Client: The target is a DUF86 domain-containing protein from Leptospira.

Target sequence: MKSDLDYINHIYGEILFLREEFNKINKDSFLINNVLKRAFVRSIEIIGEASNKLSDSFKKKYPDPEWRKFAATRNHLVHGYFIVDYDIVWDLVENKIPTLYLQIAEIIEKEKTLFD

Starting nanobody: QVQLVESGGGLVQPGGSLRLSCAASGFSSPTYIFNQLGWFRQAPGQGLEAVAAIGVIVGITYYADSVKGRFTISRDNSKNTLYLQMNSLRAEDTAVYYCAARALSLGNLSDSTIYWGQGTLVTVSS

This is the structural model for those sequences.
């Protein structure tokens, strides 16, 4: 239980980074920004690893997040040994992270209430 | 530096209403996020009691059983202000009311800090 909330907080921190940086840049500028590209990939990898490490009981308690798809994200990002598809990276941050943000925020609000 | 400043306390008759406000400032930190705001109270000779809480992102609300249906927590995002509307007040609601904010440390799941206001006195008496 406490380990699960540690993973949730890691996911949350990476989501906040991705959302802040996404709002500062457009896709064309992102695709030529070698520093930000690496940062986005790293954040998505952390989200995926943390999603994979969540306990089965926690995932049953909160089934709505696409835990398995995020855990498998690296398989979709890398084509060949060195090739990362940054269009897919951008698409994940644009189209999947906003939903995950609200889902993680809801979990945190339910698990870390001032009433506890 | 995080600051929470309560206002709106005072003397009110039983059955009356009062609205508490909590002005929040100093939240500019790259290493913390606030996930929940709330109100606590402490009556004379009693422990601290959670009264109401509201989530910052989703807005899930929580209420102590003793205040459900009478108190309403709300928040004005544009003003960084938390409110507690207290209706149908009773003598047992007499207490010092504290605004509280839970900050979560980014990247550290177990670290959280609760910031407290200085309190505002609510007295319900004939």
């Amino acid at each position: 239980m406490k380990s699960d909330l540690d993973y949730i907080n890691h996911i949350y921190g990476e989501i906040l980074f991705l959302r802040e940086e996404f709002n500062k840049i457009n896709k064309d500028s992102f695709l030529i920004n070698n520093v930000l590209k690496r940062a986005f990939v790293r954040s998505i990898e952390i989200i995926g690893e943390a999603s994979n490490k969540l306990s089965d009981s926690f995932k049953k308690k909160y089934p709505d997040p696409e835990w398995r798809k995020f855990a498998a994200t690296r398989n979709h990002l890398v084509h060949g040994y060195f090739i990362v598809d940054y269009d897919i990276v951008w698409d994940l941050v644009e189209n999947k992270i906003p939903t995950l943000y609200l889902q993680i925020a809801e979990i945190i609000e339910k698990e870390k209430t001032l009433f506890d | 530096q995080v600051q929470l400043v309560e206002s709106g306390g005072g003397l009110v008759q039983p059955g009356g209403s009062l609205r508490l406000s909590c002005a929040a400032s100093g939240f500019s930190s790259p290493t913390y996020i606030f996930n929940q705001l709330g109100w606590f109270r402490q009556a004379p000779g009693q422990g601290l009691e959670a009264v109401a809480a509201i989530g910052v992102i989703v807005g899930i609300t929580y209420y102590a059983d003793s205040v459900k249906g009478r108190f309403t927590i709300s928040r004005d995002n544009s003003k960084n202000t938390l409110y507690l509307q207290m209706n149908s007040l009773r003598a047992e609601d007499t207490a010092v009311y504290y605004c509280a904010a839970r900050a979560l440390s980014l990247g550290n799941l177990s670290d959280s800090t609760i910031y407290w206001g200085q309190g505002t006195l609510v007295t319900v008496s004939s």

Consultant: Every structure and outcome here reflects a computed view of the interface, not a laboratory measurement.

Client: Say whether N35H with I57L raises binding.

Consultant: It doesn't; it lowers predicted binding. In CDR1, His35 keeps Asn35's contact with target Ile108 and adds Glu109. In CDR2, Leu57 retains Ile57's contacts with target Tyr101, Ala105 and Glu109, and also reaches Tyr12. These added contacts don't explain the decline. The starting design stays.

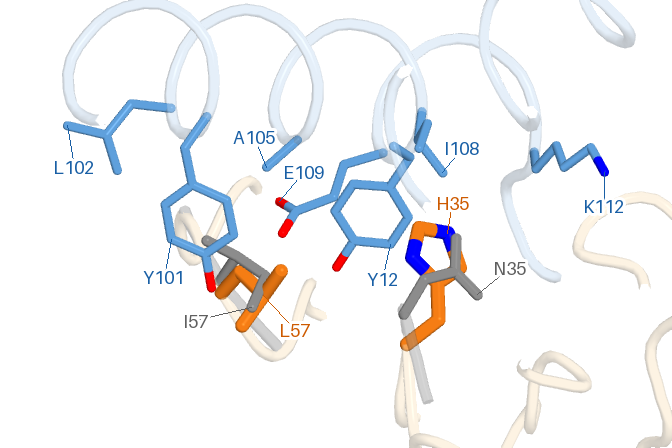
I57L and N35H near target Tyr12, Tyr101, Ile108 and Glu109, with old side chains gray, new ones orange and target residues blue. Dashes in these pictures mark polar contacts in a single prediction; some don't hold up in repeat predictions, and the text doesn't count them.

Client: Does G55K make the association less stable?

Consultant: Yes, the predicted association is far less stable. Gly55 in CDR2 only grazes target Glu109, and with lysine there the binder cannot be placed reliably. Lysine could in principle pair with glutamate, so I suspect there is no room for it.

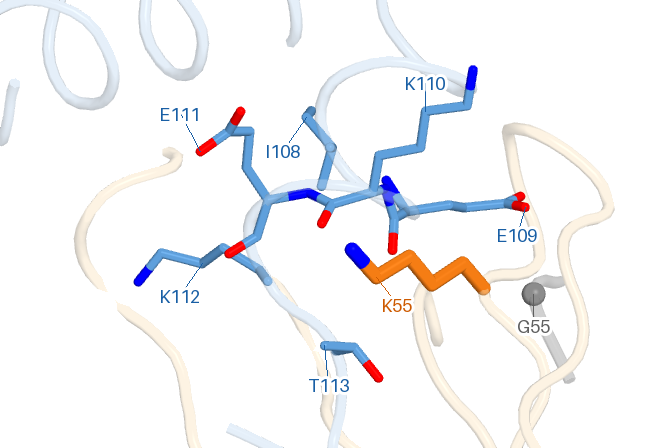
G55K laid onto the earlier design's pose, near target Ile108, Glu109 and Lys110.

Client: Does V58A with I60V weaken binding?

Consultant: No, it is predicted to strengthen it. Both CDR2 side chains shrink. Ala58 keeps Val58's packing against target Glu106 but not Ala105 or Glu109, while Val60 rests against target Glu109 as well as Lys110. Both keep their backbone hydrogen bonds to Glu109, and binder Val56 adds another. Binder Gln36 and Tyr62 also gain bonds to the target backbone, though some packing on target Ile8 and Ile108 is lost.

Smaller side chains may let the loop settle around the glutamate. Both substitutions carry forward.

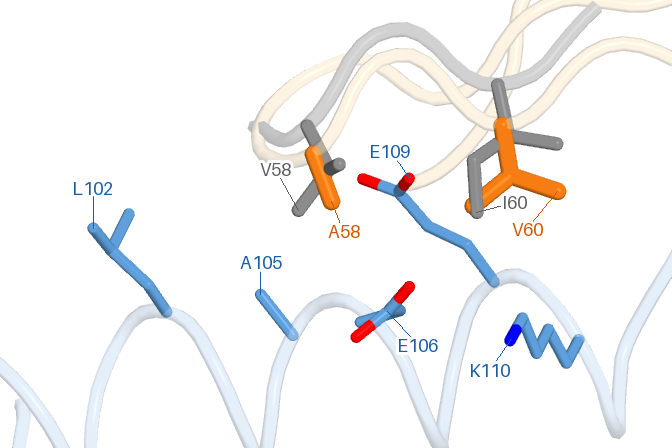
V58A and I60V beside target Ala105, Glu106, Glu109 and Lys110.

Client: Say whether adding N35W and R102E raises binding.

Consultant: It doesn't; modelled binding falls. Asn35, which now hydrogen-bonds to the backbone of target Lys112, gives way to a tryptophan lying against target Tyr12, Ala105, Ile108 and Glu109. In CDR3, Glu102 still touches target Leu114 but loses arginine's bond to the Thr113 backbone. The new packing may not make up for what is lost, though either substitution could be responsible. Neither is kept.

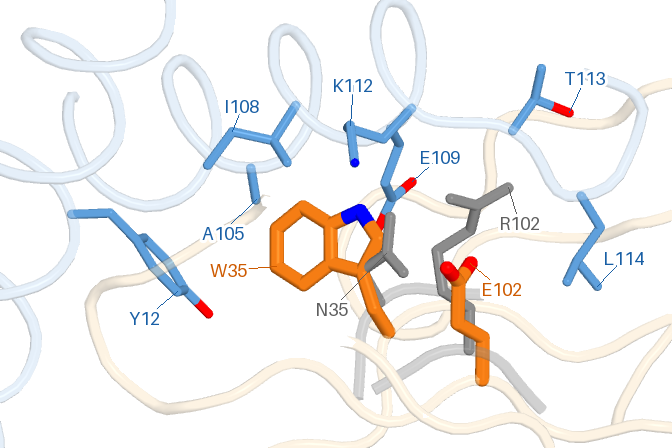
N35W and R102E with target Tyr12, Ile108, Lys112, Thr113 and Leu114.

Client: Does S105H make the association less stable?

Consultant: No, computed stability is about the same. Serine and histidine at this CDR3 position both merely brush target Asn9. Binder Gln36 loses its bond to the backbone of target Glu109, at no evident cost. Ser105 stays.

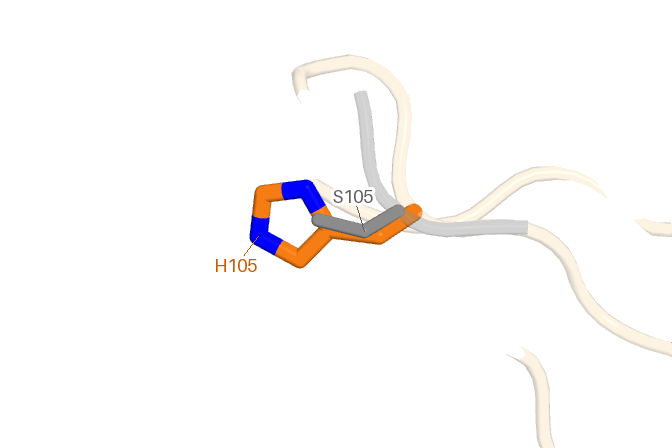
S105H, with no target residue close enough to be drawn.

Client: Does Q36S weaken binding?

Consultant: No, predicted binding looks unaffected. Gln36 in CDR1 lies against target Thr113 and Leu114 and bonds to the backbone at Glu109 and Leu114, whereas serine hardly reaches the target. New contacts may compensate: binder Val60 meets target Glu106, and binder Leu104 meets target Lys112. The best design so far is unchanged.

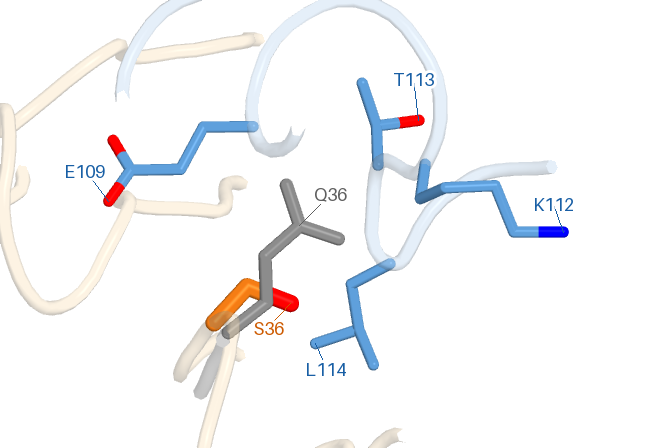
Q36S near target Glu109, Thr113 and Leu114.

Client: Say whether G55D with S105Y raises binding.

Consultant: It doesn't; predicted binding drops sharply. Gly55 and Ser105 make only glancing contact with target Glu109 and Asn9, respectively, yet this mutant has no dependable placement. Position 55 is the likelier cause, since lysine there is also damaging and position 105 tolerates histidine, but tyrosine isn't tested alone.

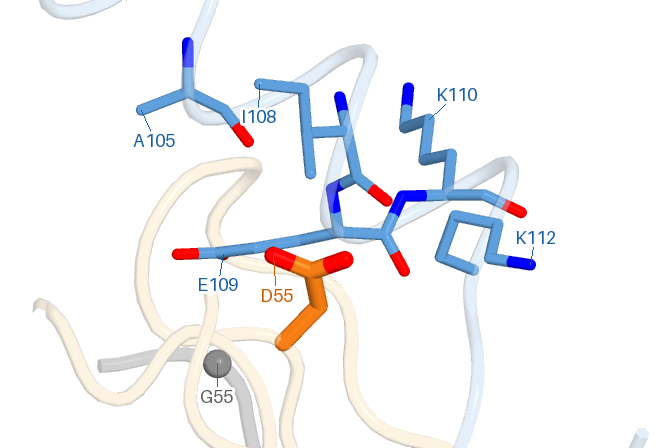
G55D laid onto the earlier design's pose, near target Ala105, Ile108 and Glu109.

Client: Do I33F and S110R make the association less stable?

Consultant: No, the modelled association becomes more stable. In CDR1, Phe33 keeps Ile33's contact with target Tyr12 and extends to Ile108. In CDR3, Ser110 scarcely meets target Lys112, but Arg110 hydrogen-bonds to target Ser3 and forms a salt bridge with Asp6. Binder Leu106 also gains contact with target Tyr12, while binder Tyr62 loses two bonds to the target backbone.

An aromatic ring plausibly suits that hydrophobic patch, and a long positive side chain suits the aspartate. Both substitutions join the best design so far.

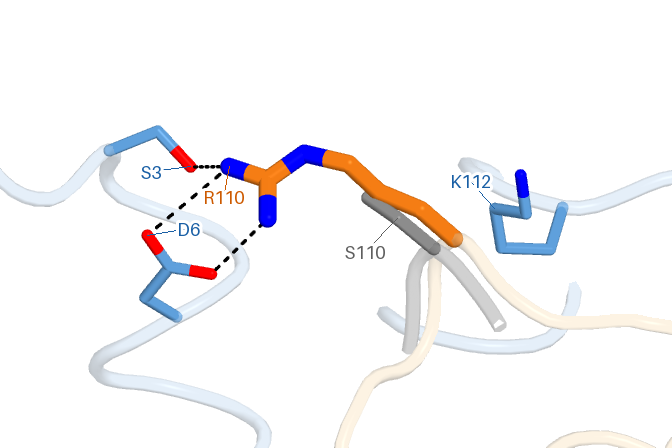
S110R with target Ser3, Asp6 and Lys112.

Client: Do the reversions F33I and A58V weaken binding?

Consultant: Yes, they are predicted to. Ile33 touches target Tyr12 but not Ile108, and binder Leu106 loses Tyr12. Val58 adds packing on target Glu109 to alanine's contacts. Arg110 is still present, so Phe33, Ala58 or both appear to matter in their own right. Both stay.

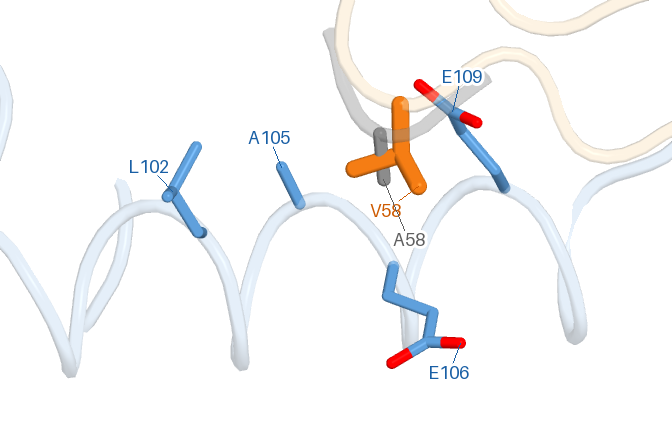
A58V beside target Ala105, Glu106 and Glu109.

Client: Say whether A58V with R110L raises binding.

Consultant: It doesn't; computed binding is much weaker. Val58 contacts the same target residues as alanine. Leu110, however, gives up the bond to target Ser3 and the salt bridge with Asp6, and only skims Leu5 and Lys112. The previous mutant also carries A58V and suffers less, which suggests that losing arginine does much of the harm.

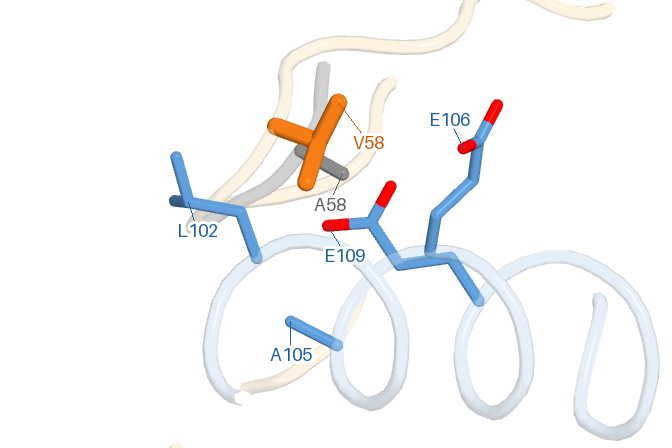
A58V with target Leu102, Ala105, Glu106 and Glu109.

Client: Does G55H make the association less stable?

Consultant: Yes, far less stable in the prediction. Glycine's light touch on target Glu109 gives way to a binder with no trustworthy position. Positive, negative and aromatic replacements now share this result, so charge is an unlikely explanation. The loop probably needs glycine's small size or backbone flexibility.

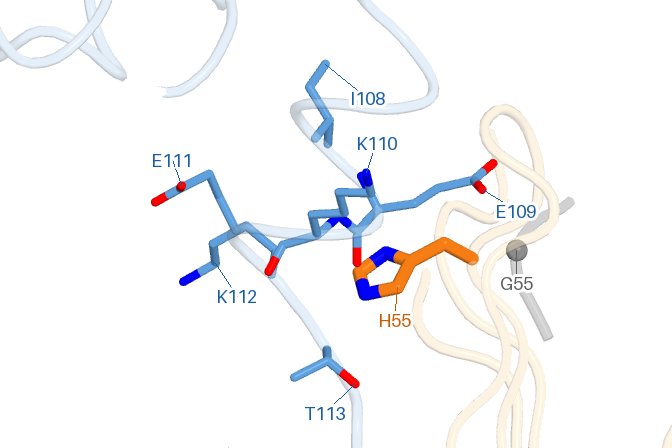
G55H laid onto the earlier design's pose, near target Ile108, Glu109 and Lys112.

Client: Does I57L with G107N weaken binding?

Consultant: Yes, it is expected to. Leu57 contacts target Tyr101, Ala105 and Glu109 just as isoleucine does, and Asn107 in CDR3, like glycine, hardly touches target Asn9. The contacts don't explain the loss. Both mutants containing I57L fare worse, but neither isolates it. Ile57 and Gly107 stay.

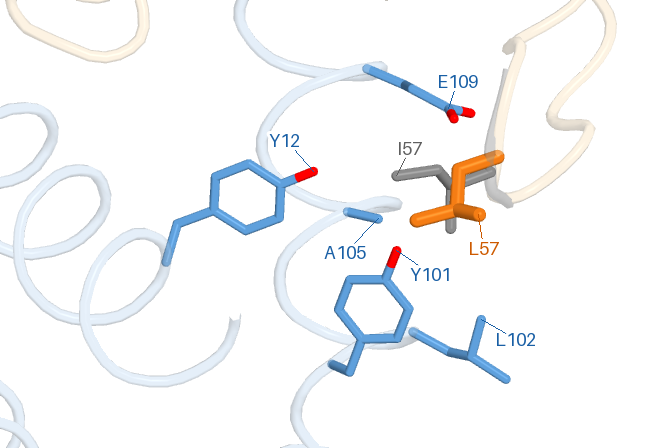
I57L near target Tyr12, Tyr101, Ala105 and Glu109.

Client: Say whether R102L raises binding.

Consultant: It does, according to the prediction. Arg102 bonds to the backbone of target Thr113 and rests on Leu114; leucine drops the bond and packs against both residues. Binder Asn35 also gains a bond to the backbone of target Ile108, plus packing on Ile108 and Glu109.

A compact hydrophobic side chain seems to fit this target loop better, perhaps letting CDR1 sit closer. As the only substitution, R102L earns the credit and carries forward.

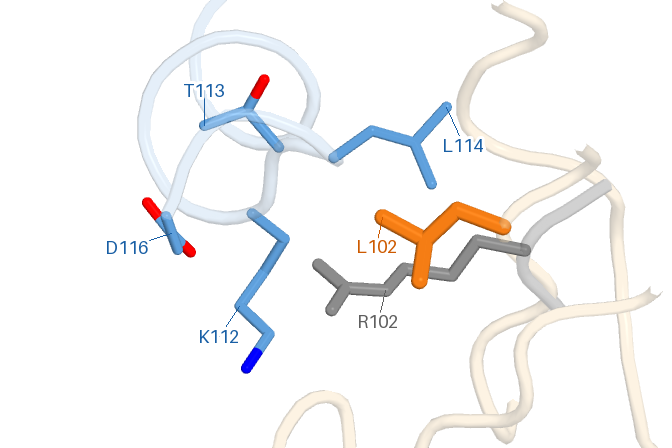
R102L beside target Lys112, Thr113 and Leu114.

Client: Does Q36L make the association less stable?

Consultant: No, modelled stability is about the same. Leucine loses glutamine's hydrogen bonds to target Thr113 and Leu114, but still packs against both and adds Glu109. Binder Tyr62 and Leu109 gain hydrogen bonds, while Arg110 loses one. Together with Q36S, this suggests that glutamine's bonds are replaceable. Gln36 stays.

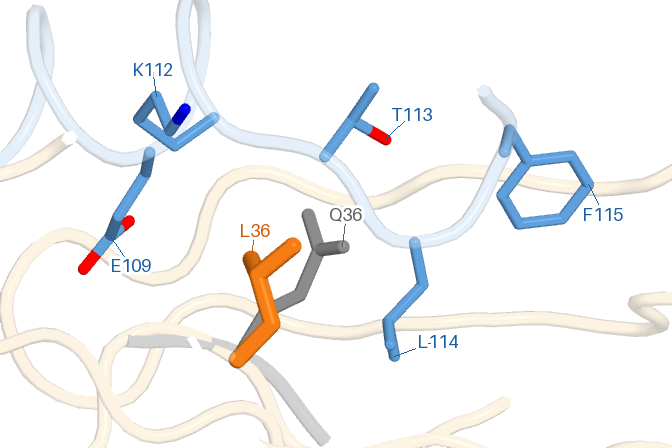
Q36L with target Glu109, Thr113, Leu114 and Phe115.

Client: Does Y62N with L102F weaken binding?

Consultant: Yes, predicted binding weakens greatly. In CDR2, Asn62 keeps tyrosine's contact with target Phe115 and adds Thr113, while Phe102 holds target Leu114 but loses Thr113. The binder shifts, gaining some CDR3 contacts, and its Asn35 comes away from target Ile108 and Glu109. Removing a ring at 62, adding bulk at 102, or both could cause the shift. Neither substitution is kept.

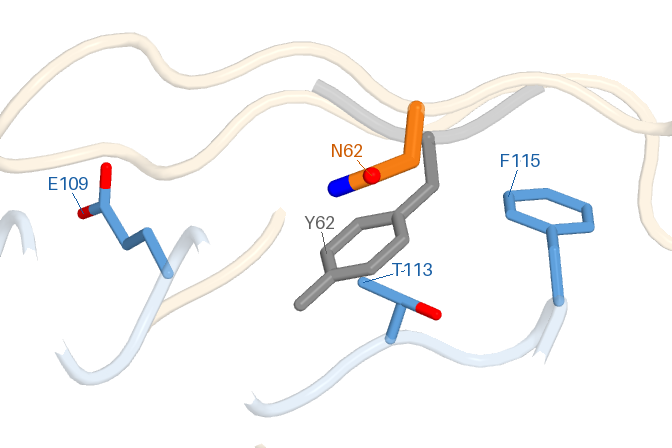
Y62N, with the old binder laid onto the new pose, near target Glu109, Thr113 and Phe115.

Client: Which design is best overall?

Consultant: The one carrying I33F, V58A, I60V, R102L and S110R. It is predicted to bind far better than the start, with a confidently modelled interface.

Its sequence: QVQLVESGGGLVQPGGSLRLSCAASGFSSPTYFFNQLGWFRQAPGQGLEAVAAIGVIAGVTYYADSVKGRFTISRDNSKNTLYLQMNSLRAEDTAVYYCAALALSLGNLRDSTIYWGQGTLVTVSS

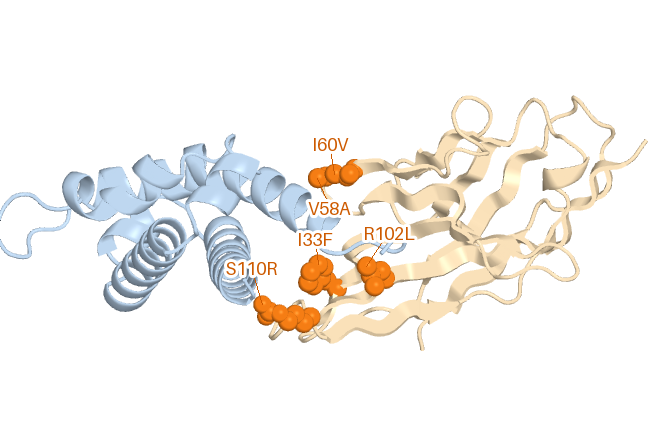
The whole final complex, with the target pale blue, the binder pale orange and side chains that differ from the start as orange spheres.

Client: What does this target want from a binder?

Consultant: The predictions favor a CDR2 loop whose backbone, from Val56 to Val60, hydrogen-bonds to target Glu109. That goes with glycine at 55, small side chains at 58 and 60, and Ile57 against target Tyr101 and Ala105.

They also favor hydrophobic cover for target Leu114 and Phe115, supplied by binder Phe40, Ala50, Ala53, Tyr62, Ile114 and Leu102, the best-isolated gain. In CDR1, they favor aromatic Phe33 on target Tyr12, with polar Asn35 bonding to the target backbone. In CDR3, they favor a long, positive Arg110 paired with target Asp6. The evidence for these three comes from paired substitutions.

Binder positions 36 and 105 tolerate the single substitutions tried. The predictions argue against replacing Gly55 and, less certainly, against losing Arg110, putting large rings at 35 or leucine at 57, or combining Asn62 with Phe102. Extra contacts alone do not ensure better predicted binding.